A nanobody against an acidic patch of PksJ

An aspartate on a short helical stretch marks the site considered here, with other acidic residues nearby and a cysteine and a leucine offering nonpolar surface. The target is a segment of the bacterial polyketide synthase PksJ, and the binder is a nanobody. All structures are computed models, and every effect on binding is an estimate that no experiment has tested.

Target sequence: MDKEQLINYMKMTLAEIIGCDADDIDENTSFFKLGITSVQALKVINKMRKKLNVEINPAAIFQYKCISDLAAYFLTLI

Starting nanobody: QVQLVESGGGLVQAGDSLRLSCAASGRTLSSASMGWFRQALGKEREFVAVIRGSDGSTYYTDSVKGRFTISRDNAKNTVYLQMNSLKPEDTAVYYCARVMSFKTPDGSFTVRVLYWGQGTQVTVSS

Computed backbone of the complex, before any changes:
């Protein structure tokens, strides 16, 4: 899975969780500006654990500000 | 980062037409939802129109339906608002916006603004 494929998967995952159109999510917009709650952040992490089959510290969503940064981090784990 | 710059505002007479442009810089917005909002003096900023990036569908506030048309030119990374049959009550600062769209359970539609443009003044005299 390359970075673009991972970003697209993350956009679709986040869009499902927050109830918006995946195409409205810019991978460089911060999670804070997207209005993601702690519960939604945990749901994202749990789905990514299953998708990537790796352990992910839930704090990663606070360390990596946007989908693009978080995707780059995830690529280091797989 | 997206920067949005509106242009095309001005002073016109009631019944005139005017086309606003919103040029985006930085990133391509071909699949992004984009909208127009306006703020009349002493009022809250209100929704005018949106064009969805995913399917190109458009939505308008009731007071502008049939008179205003939102469109985009993805090659120019630009969104337009064609305003026909202008009325004095259309007088406002018009803002272009990058938005997220949300469907409500009753089948209606809400937006969340991610980025605002600088605004362009439209003044319609009687």
């Amino acid at each position: 899975m390359d970075k673009e494929q991972l970003i697209n998967y993350m956009k679709m995952t986040l869009a499902e969780i927050i109830g918006c159109d995946a195409d409205d999510i810019d991978e460089n917009t911060s999670f804070f500006k997207l209005g993601i709650t702690s519960v939604q952040a945990l749901k994202v992490i749990n789905k990514m654990r299953k998708k990537l089959n790796v352990e992910i510290n839930p704090a990663a969503i606070f360390q990596y500000k946007c989908i693009s940064d978080l995707a780059a981090y995830f690529l280091t784990l797989i | 980062q997206v920067q949005l710059v509106e242009s095309g505002g001005g002073l016109v007479q009631a019944g005139d037409s005017l086309r606003l442009s919103c040029a985006a810089s930085g990133r391509t917005l071909s699949s992004a939802s984009m909208g127009w909002f306006r703020q009349a003096l002493g009022k809250e900023r209100e929704f005018v129109a949106v064009i969805r990036g995913s399917d190109g569908s458009t939505y308008y506030t009731d007071s502008v339906k049939g008179r205003f048309t939102i469109s985009r030119d993805n090659a120019k990374n630009t969104v337009y608002l064609q305003m026909n049959s202008l009325k004095p009550e259309d007088t406002a600062v018009y803002y272009c916006a990058r938005v997220m769209s949300f469907k409500t359970p009753d089948g209606s539609f809400t937006v969340r603004v991610l980025y605002w443009g600088q605004g362009t003044q439209v003044t319609v005299s009687s």

Numbering runs sequentially along each chain and follows no antibody scheme. In the starting model, the aspartate in question, Asp24, forms hydrogen bonds with the binder's Ser33, Arg98 and Ser101. The binder's CDR1 loop lies along target Asp23, Asp26 and Glu27, CDR2 meets Asp21, and CDR3 spans Cys20, Thr29, Lys33 and Leu34. Each round makes its changes in the binder, working from the best design so far.

Round 1. Under R27K, S31G and R98K, predicted binding to the target is essentially unaffected. In CDR1, Lys27 keeps the salt bridge that arginine makes with target Asp26 but loses the one with Glu27, and Gly31 only grazes Asp23, against which serine rests. In CDR3, Lys98 gives up the hydrogen bond to the target's Asp24 backbone. The contacts do not explain why these losses cost so little, although both lysines preserve positive charge near an acidic surface. The starting design stays.

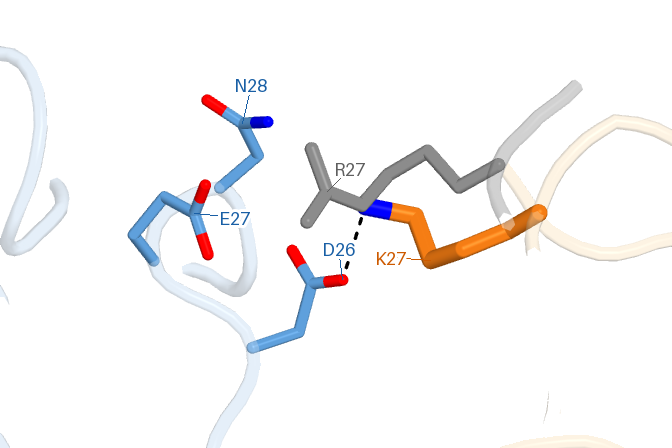
R27K beside target Asp26, Glu27 and Asn28, with the old side chain in gray, the new one in orange and target residues in blue. Only one of the repeated predictions is pictured each time, with dashes for its possible hydrogen bonds; the description keeps to bonds found in a majority of the models.

Round 2. According to the prediction, the variant with S31E, R98N and R112D binds worse than the best design so far. The model cannot place it reliably, so its contacts are unknown. Glu31 puts an acid where serine touches target Asp23, while the replaced arginines donate hydrogen bonds to the target backbone at Asp24 and Leu34. All three changes make the binder more negative, which plausibly suits this acidic site poorly. None is kept.

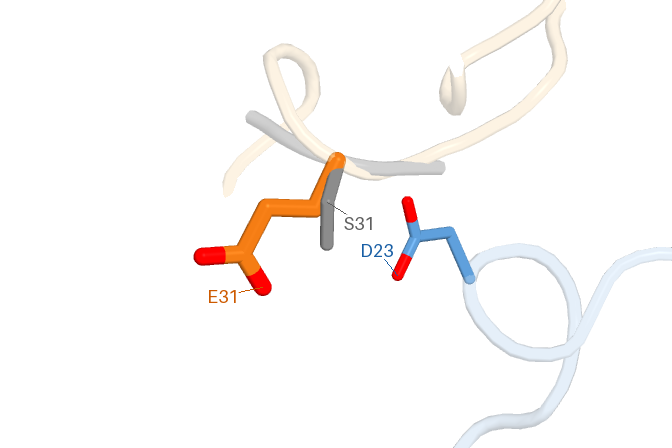
S31E next to target Asp23.

Round 3. There is reason to expect that S31N and F102K together make binding weaker. Again no dependable arrangement of the complex emerges. Asparagine is a modest enlargement of the serine beside target Asp23, whereas lysine replaces a CDR3 ring lying against Cys20 with a flexible, charged chain. Loss of nonpolar cover is a possible cause, but the two changes cannot be separated, and both are dropped.

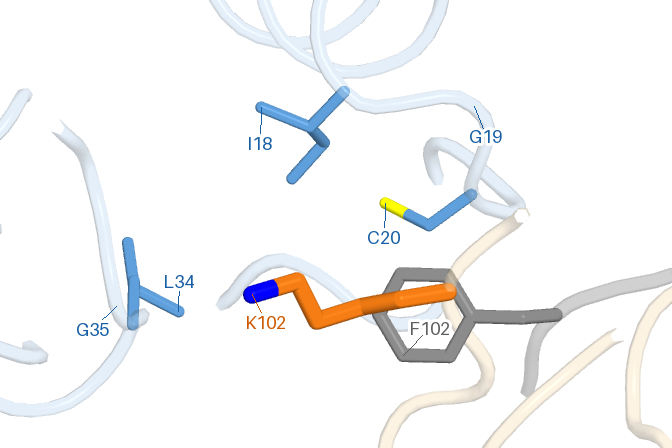
F102K near target Ile18, Gly19, Cys20, Leu34 and Gly35.

Round 4. R98I and L114F in CDR3 give what is likely a poorer binder than the best design so far. Its position on the target is uncertain. Isoleucine cannot reproduce the hydrogen bond from the Arg98 side chain to the target's Asp24 backbone, and phenylalanine adds bulk where Leu114 meets Lys33. Either could be responsible, and the starting design remains in place.

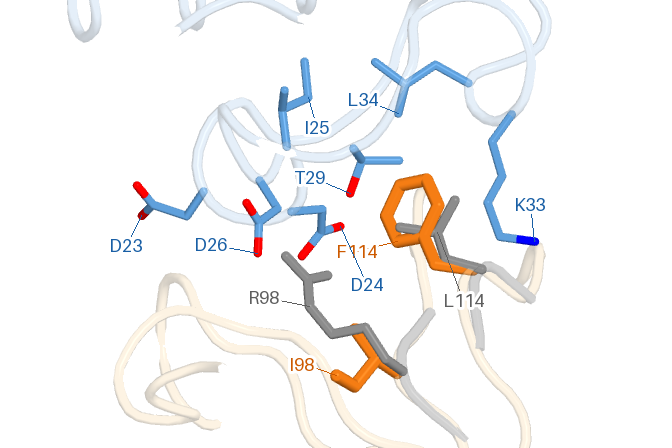
L114F and R98I, overlaid on the earlier design's position, near target Asp24, Asp26, Thr29, Lys33 and Leu34.

Round 5. When introduced into this binder, R27Q and F102N are predicted to impair binding. The model settles on no clear complex. Glutamine lacks the charge behind the salt bridges from Arg27 to target Asp26 and Glu27, and asparagine is smaller and more polar than the ring covering Cys20. This resembles round 3 at position 102, though again another change clouds the comparison. Neither is retained.

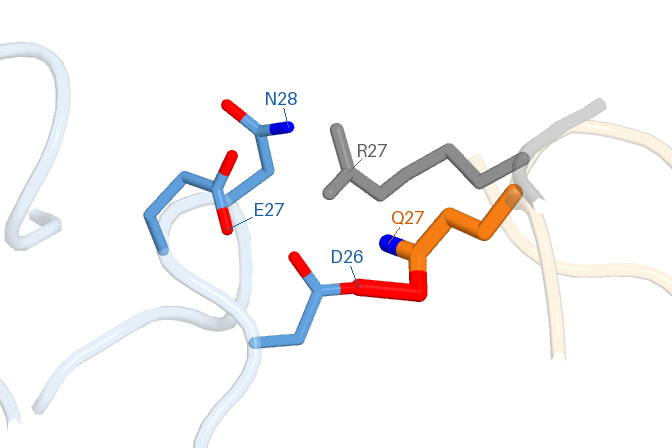
R27Q beside target Asp26, Glu27 and Asn28.

Round 6. The L29S variant should, by the model's estimate, bind more tightly than the best design so far. Leu29 in CDR1 has no stable contact with the target, and serine only brushes Asp23 and Asp26. The larger differences lie elsewhere: the salt bridge with target Asp26 passes from the binder's Arg27 to Arg98, Ser101 gains a main-chain hydrogen bond with Asp21, and Tyr115 loses its bond to Thr29. The smaller residue may let the loop settle differently. L29S is carried forward.

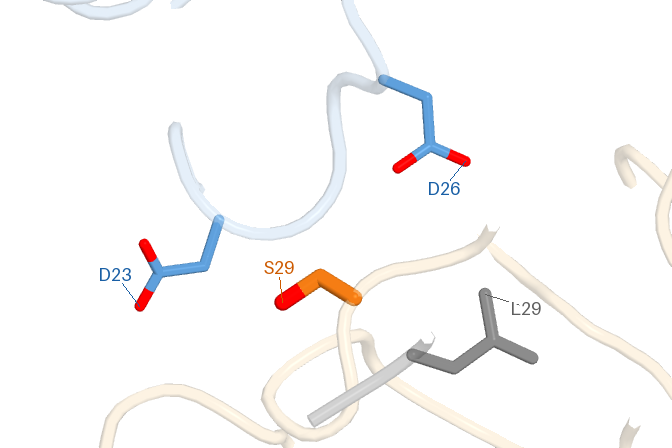
L29S near target Asp23 and Asp26.

Round 7. Under R52K and Y115R, computed binding is far worse. No trustworthy placement is found. Lysine keeps the charge with which Arg52 in CDR2 pairs with target Asp21, but Arg115 replaces an aromatic ring lying against target Lys33 with a like charge. Repulsion there is a reasonable suspicion, which this pair alone cannot confirm. The L29S design stands.

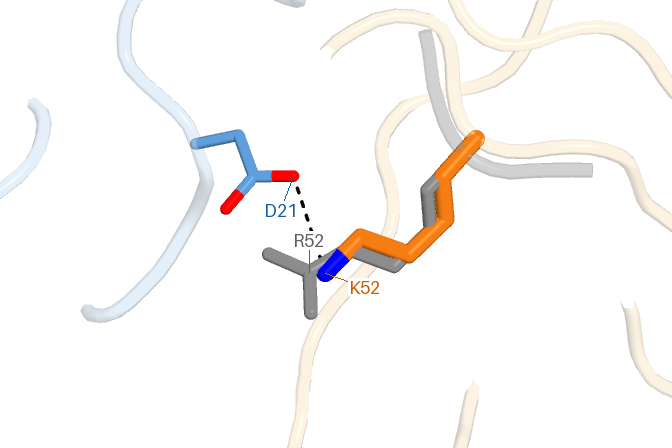
R52K opposite target Asp21.

Round 8. The prediction has the variant with R52K and F102L binding better than the best design so far. Lys52 holds no lasting contact in place of the salt bridge to target Asp21, and Leu102 sits only lightly against Ile18, Gly19 and Cys20. Elsewhere, the binder's Ser31 bonds to Asp23, Leu114 reaches Leu34 and Tyr115 regains Thr29, while Ser101 loses hydrogen bonds. The gain may therefore be indirect. Both changes are kept, and the tolerance of lysine here points toward Y115R as the problem in round 7.

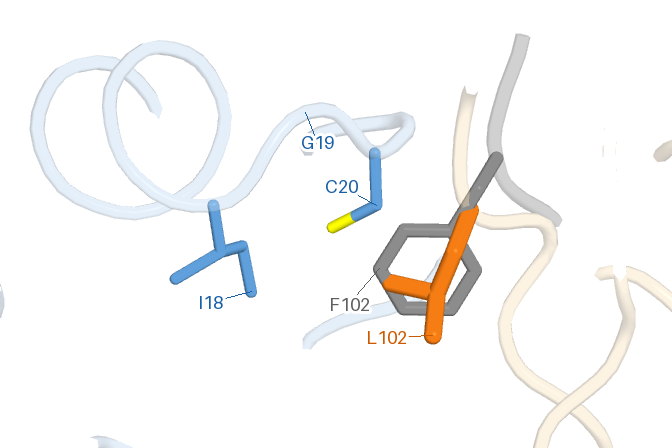
F102L beside target Ile18, Gly19 and Cys20.

Round 9. There are grounds to expect that S31R and S101M make binding stronger. Arg31 turns a hydrogen bond with target Asp23 into a salt bridge and also lies against that residue, a natural match for an acidic neighbor. Met101 preserves the bond to Asp24, which uses the binder's backbone and needs no hydroxyl. Leu102 closes on Cys20, although the binder's Thr28, Ser29 and Arg98 lose their links to Asp26. The pair is adopted, with the credit undivided.

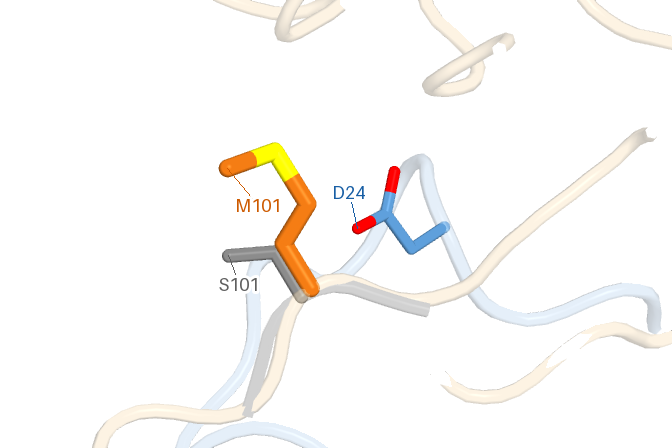
S101M next to target Asp24.

Round 10. With A32R and R98K, the nanobody is likely a much poorer binder than the best design so far. Arg32 gains a salt bridge with target Asp26, where alanine merely skims Asp23 and Asp24, and Lys98 retains the arginine's contacts with Asp24. However, the binder's Met100 shifts from Asp24 to Cys20, and Leu102 leaves Cys20. A large residue at position 32 may disturb the fit of CDR3 by more than a salt bridge repays. Both changes are discarded.

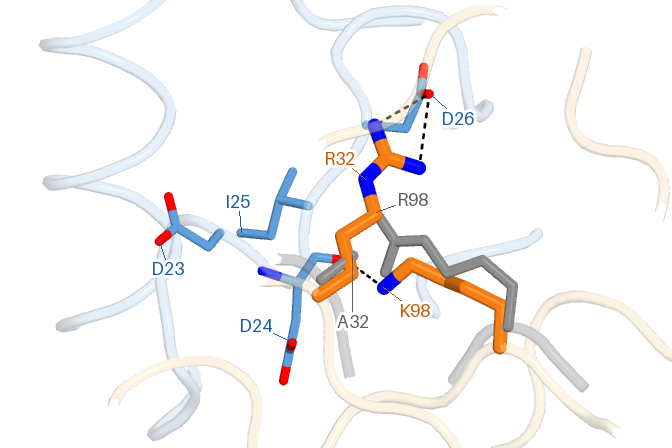
R98K and A32R near target Asp23, Asp24, Ile25 and Asp26.

Round 11. Introduced on its own, L114R severely impairs predicted binding. Arginine keeps the leucine's backbone hydrogen bond to target Lys33 and its contact with Leu34, and the binder's Thr28 and Arg98 even recover Asp26. The contacts thus fail to explain the result. One inference is that a positive charge is costly beside Lys33 and the nonpolar Leu34, however acidic the rest of the site. Leu114 stays.

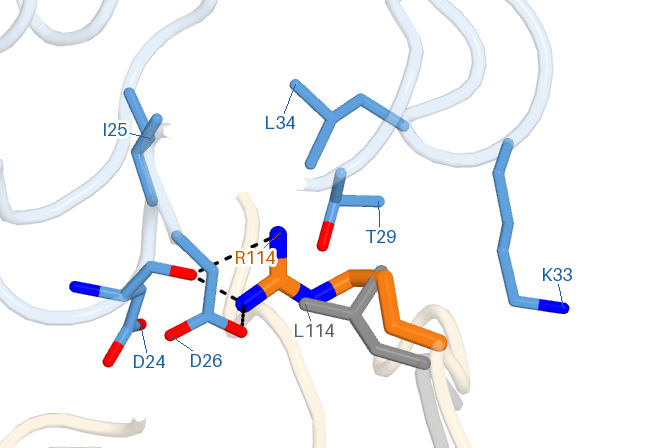
L114R among target Asp24, Ile25, Asp26, Thr29, Lys33 and Leu34.

Round 12. The variant with A32G and M100I is expected to bind more tightly than the best design so far. Gly32, like alanine, has only marginal contact with target Asp23 and Asp24. Ile100 rests on Cys20 and Asp24, whereas methionine rests on Asp24 and Leu34. Leu102 lets go of Cys20, but the binder's Thr28, Ser29 and Arg98 all engage Asp26 again. A minimal residue at 32 and a compact, branched one at 100 may seat the loops better, and both are carried forward.

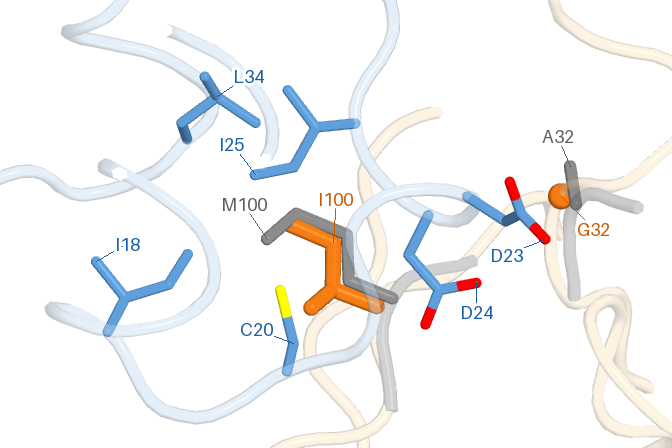
M100I and A32G near target Ile18, Cys20, Asp23, Asp24 and Leu34.

Round 13. Under S33I, K103V and R112G, modeled binding is much worse. The complex becomes too uncertain to read. Isoleucine removes the Ser33 hydroxyl that bonds to target Asp24, valine shortens the Lys103 side chain lying over Gly19, and glycine deletes the Arg112 side chain that reaches the Leu34 backbone. With separate parts of the interface altered at once, no single cause can be assigned. All are rejected.

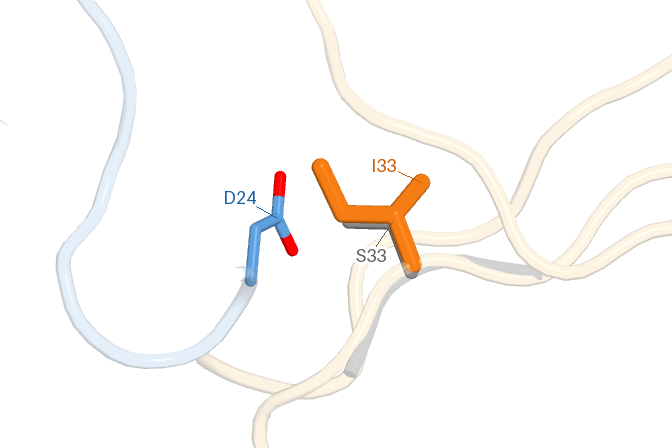
S33I, overlaid on the earlier design's position, beside target Asp24.

Round 14. According to the prediction, the variant with S33H and I100L binds far worse than the best design so far. It too lacks a reliable placement. Both of the original residues touch target Asp24, and Ile100 also covers Cys20. Histidine can form hydrogen bonds but is much larger than serine, while leucine moves the branch point of the side chain. Taken with round 13, this suggests little room at position 33, though neither round isolates it. Ser33 and Ile100 remain.

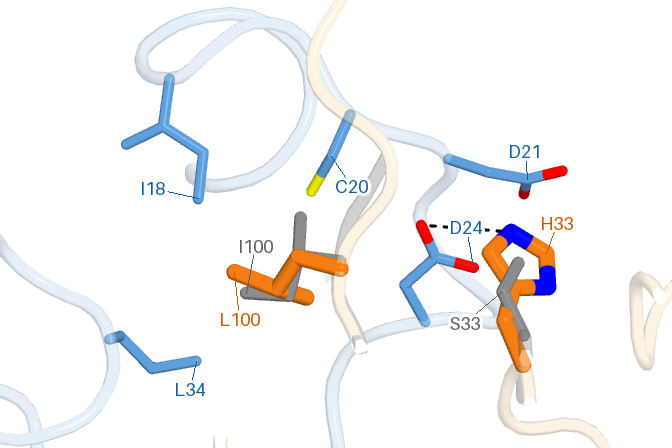
I100L and S33H near target Ile18, Cys20, Asp21, Asp24 and Leu34.

Round 15. There is reason to expect that S29N and K52Y weaken binding. Asn29 keeps the backbone bond to target Asp26 and adds a hydrogen bond to the Asp23 backbone. Lys52 by now forms a salt bridge with Asp21, which tyrosine reduces to simple contact. The binder's Leu102 and Lys103 also lose their packing against Ile18 and Gly19. These losses plausibly outweigh the new bond, and the pair is set aside.

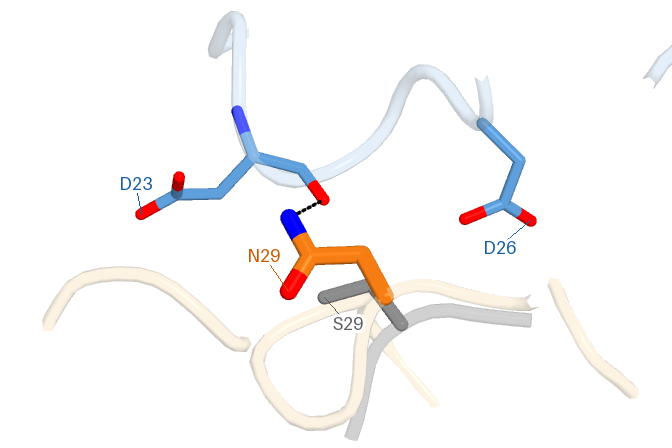
S29N beside target Asp23 and Asp26.

Round 16. L102H and L114Y yield what is likely a far poorer binder than the best design so far. His102 stays against target Ile18 and adds a bond to its backbone. Tyr114 lies on Thr29 and Leu34 and bonds to the Asp24 backbone, but loses leucine's hold on Lys33. Meanwhile the binder's Arg98 loses both Asp24 and Asp26. The tyrosine hydroxyl may displace that arginine, so that a new bond comes at the expense of established ones. Neither change is kept.

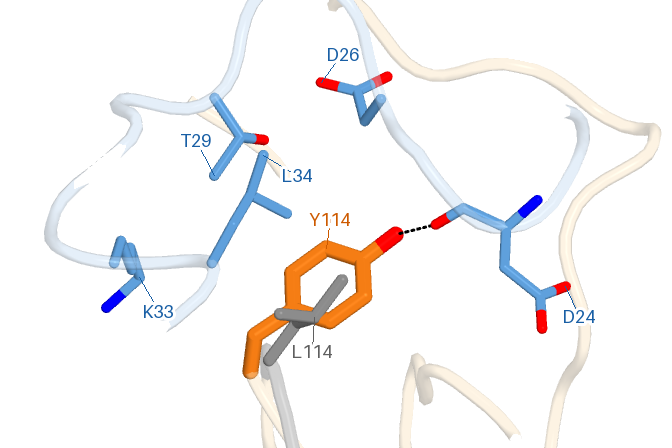
L114Y among target Asp24, Asp26, Thr29, Lys33 and Leu34.

Round 17. When introduced together, R98K, G107S and L114F improve predicted binding. Phe114 spreads across target Asp26, Thr29, Lys33 and Leu34, although leucine's backbone bond to Lys33 is lost. Lys98 gives up the arginine's bonds and only grazes Asp26, and position 107 has no consistent contact before or after. The binder's Ile100 gains Leu34, and Arg112 gains Gly35. Broader packing may account for the improvement, but phenylalanine fares worse alongside Ile98 in round 4, so its value probably depends on its surroundings. All three changes are kept.

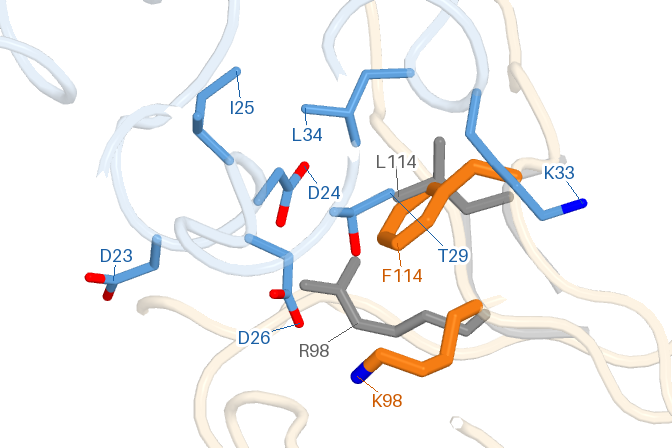
L114F and R98K near target Asp24, Asp26, Thr29, Lys33 and Leu34.

The design from round 17 is the best overall, predicted to bind far better than the start through a confidently modeled interface. It carries L29S, S31R, A32G, R52K, R98K, M100I, S101M, F102L, G107S and L114F.

Final nanobody: QVQLVESGGGLVQAGDSLRLSCAASGRTSSRGSMGWFRQALGKEREFVAVIKGSDGSTYYTDSVKGRFTISRDNAKNTVYLQMNSLKPEDTAVYYCAKVIMLKTPDSSFTVRVFYWGQGTQVTVSS

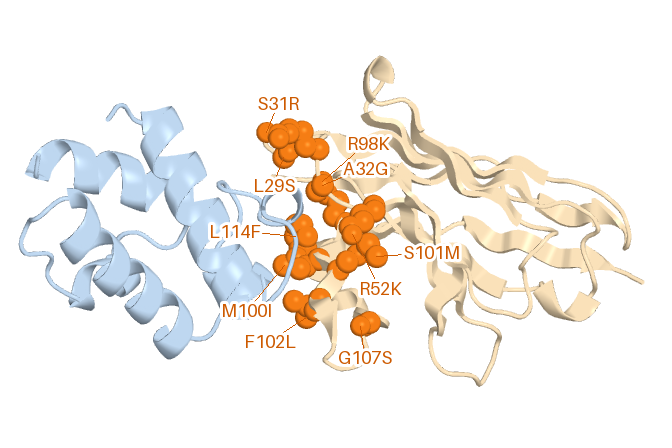
The final complex, with the target in pale blue, the binder in pale orange and side chains that differ from the start as orange spheres.

The predictions favor a binder that meets the target's acids with well-placed charges and hydrogen-bond donors. Target Asp24 is held by the binder's small Ser33 and the backbone of residue 101, while Asp23 pairs with Arg31, Asp21 with Lys52 and Ser54, and Asp26 with Thr28 and the backbone of Ser29. Small residues are preferred at binder positions 29 and 32, and a basic one at 98.

Across target Ile18, Cys20, Thr29, Lys33 and Leu34, the models favor nonpolar or aromatic side chains: Ile100, Leu102, Phe114 and Tyr115. The binder's Lys103 and Arg112 secure the edges through the target backbone at Gly19, Leu34 and Gly35. The predictions weigh against added acids, bulk at positions 32 and 33, polar residues at 102, and arginine facing target Lys33. Only the last of these is isolated, at position 114, and the rest are inferred from combined changes.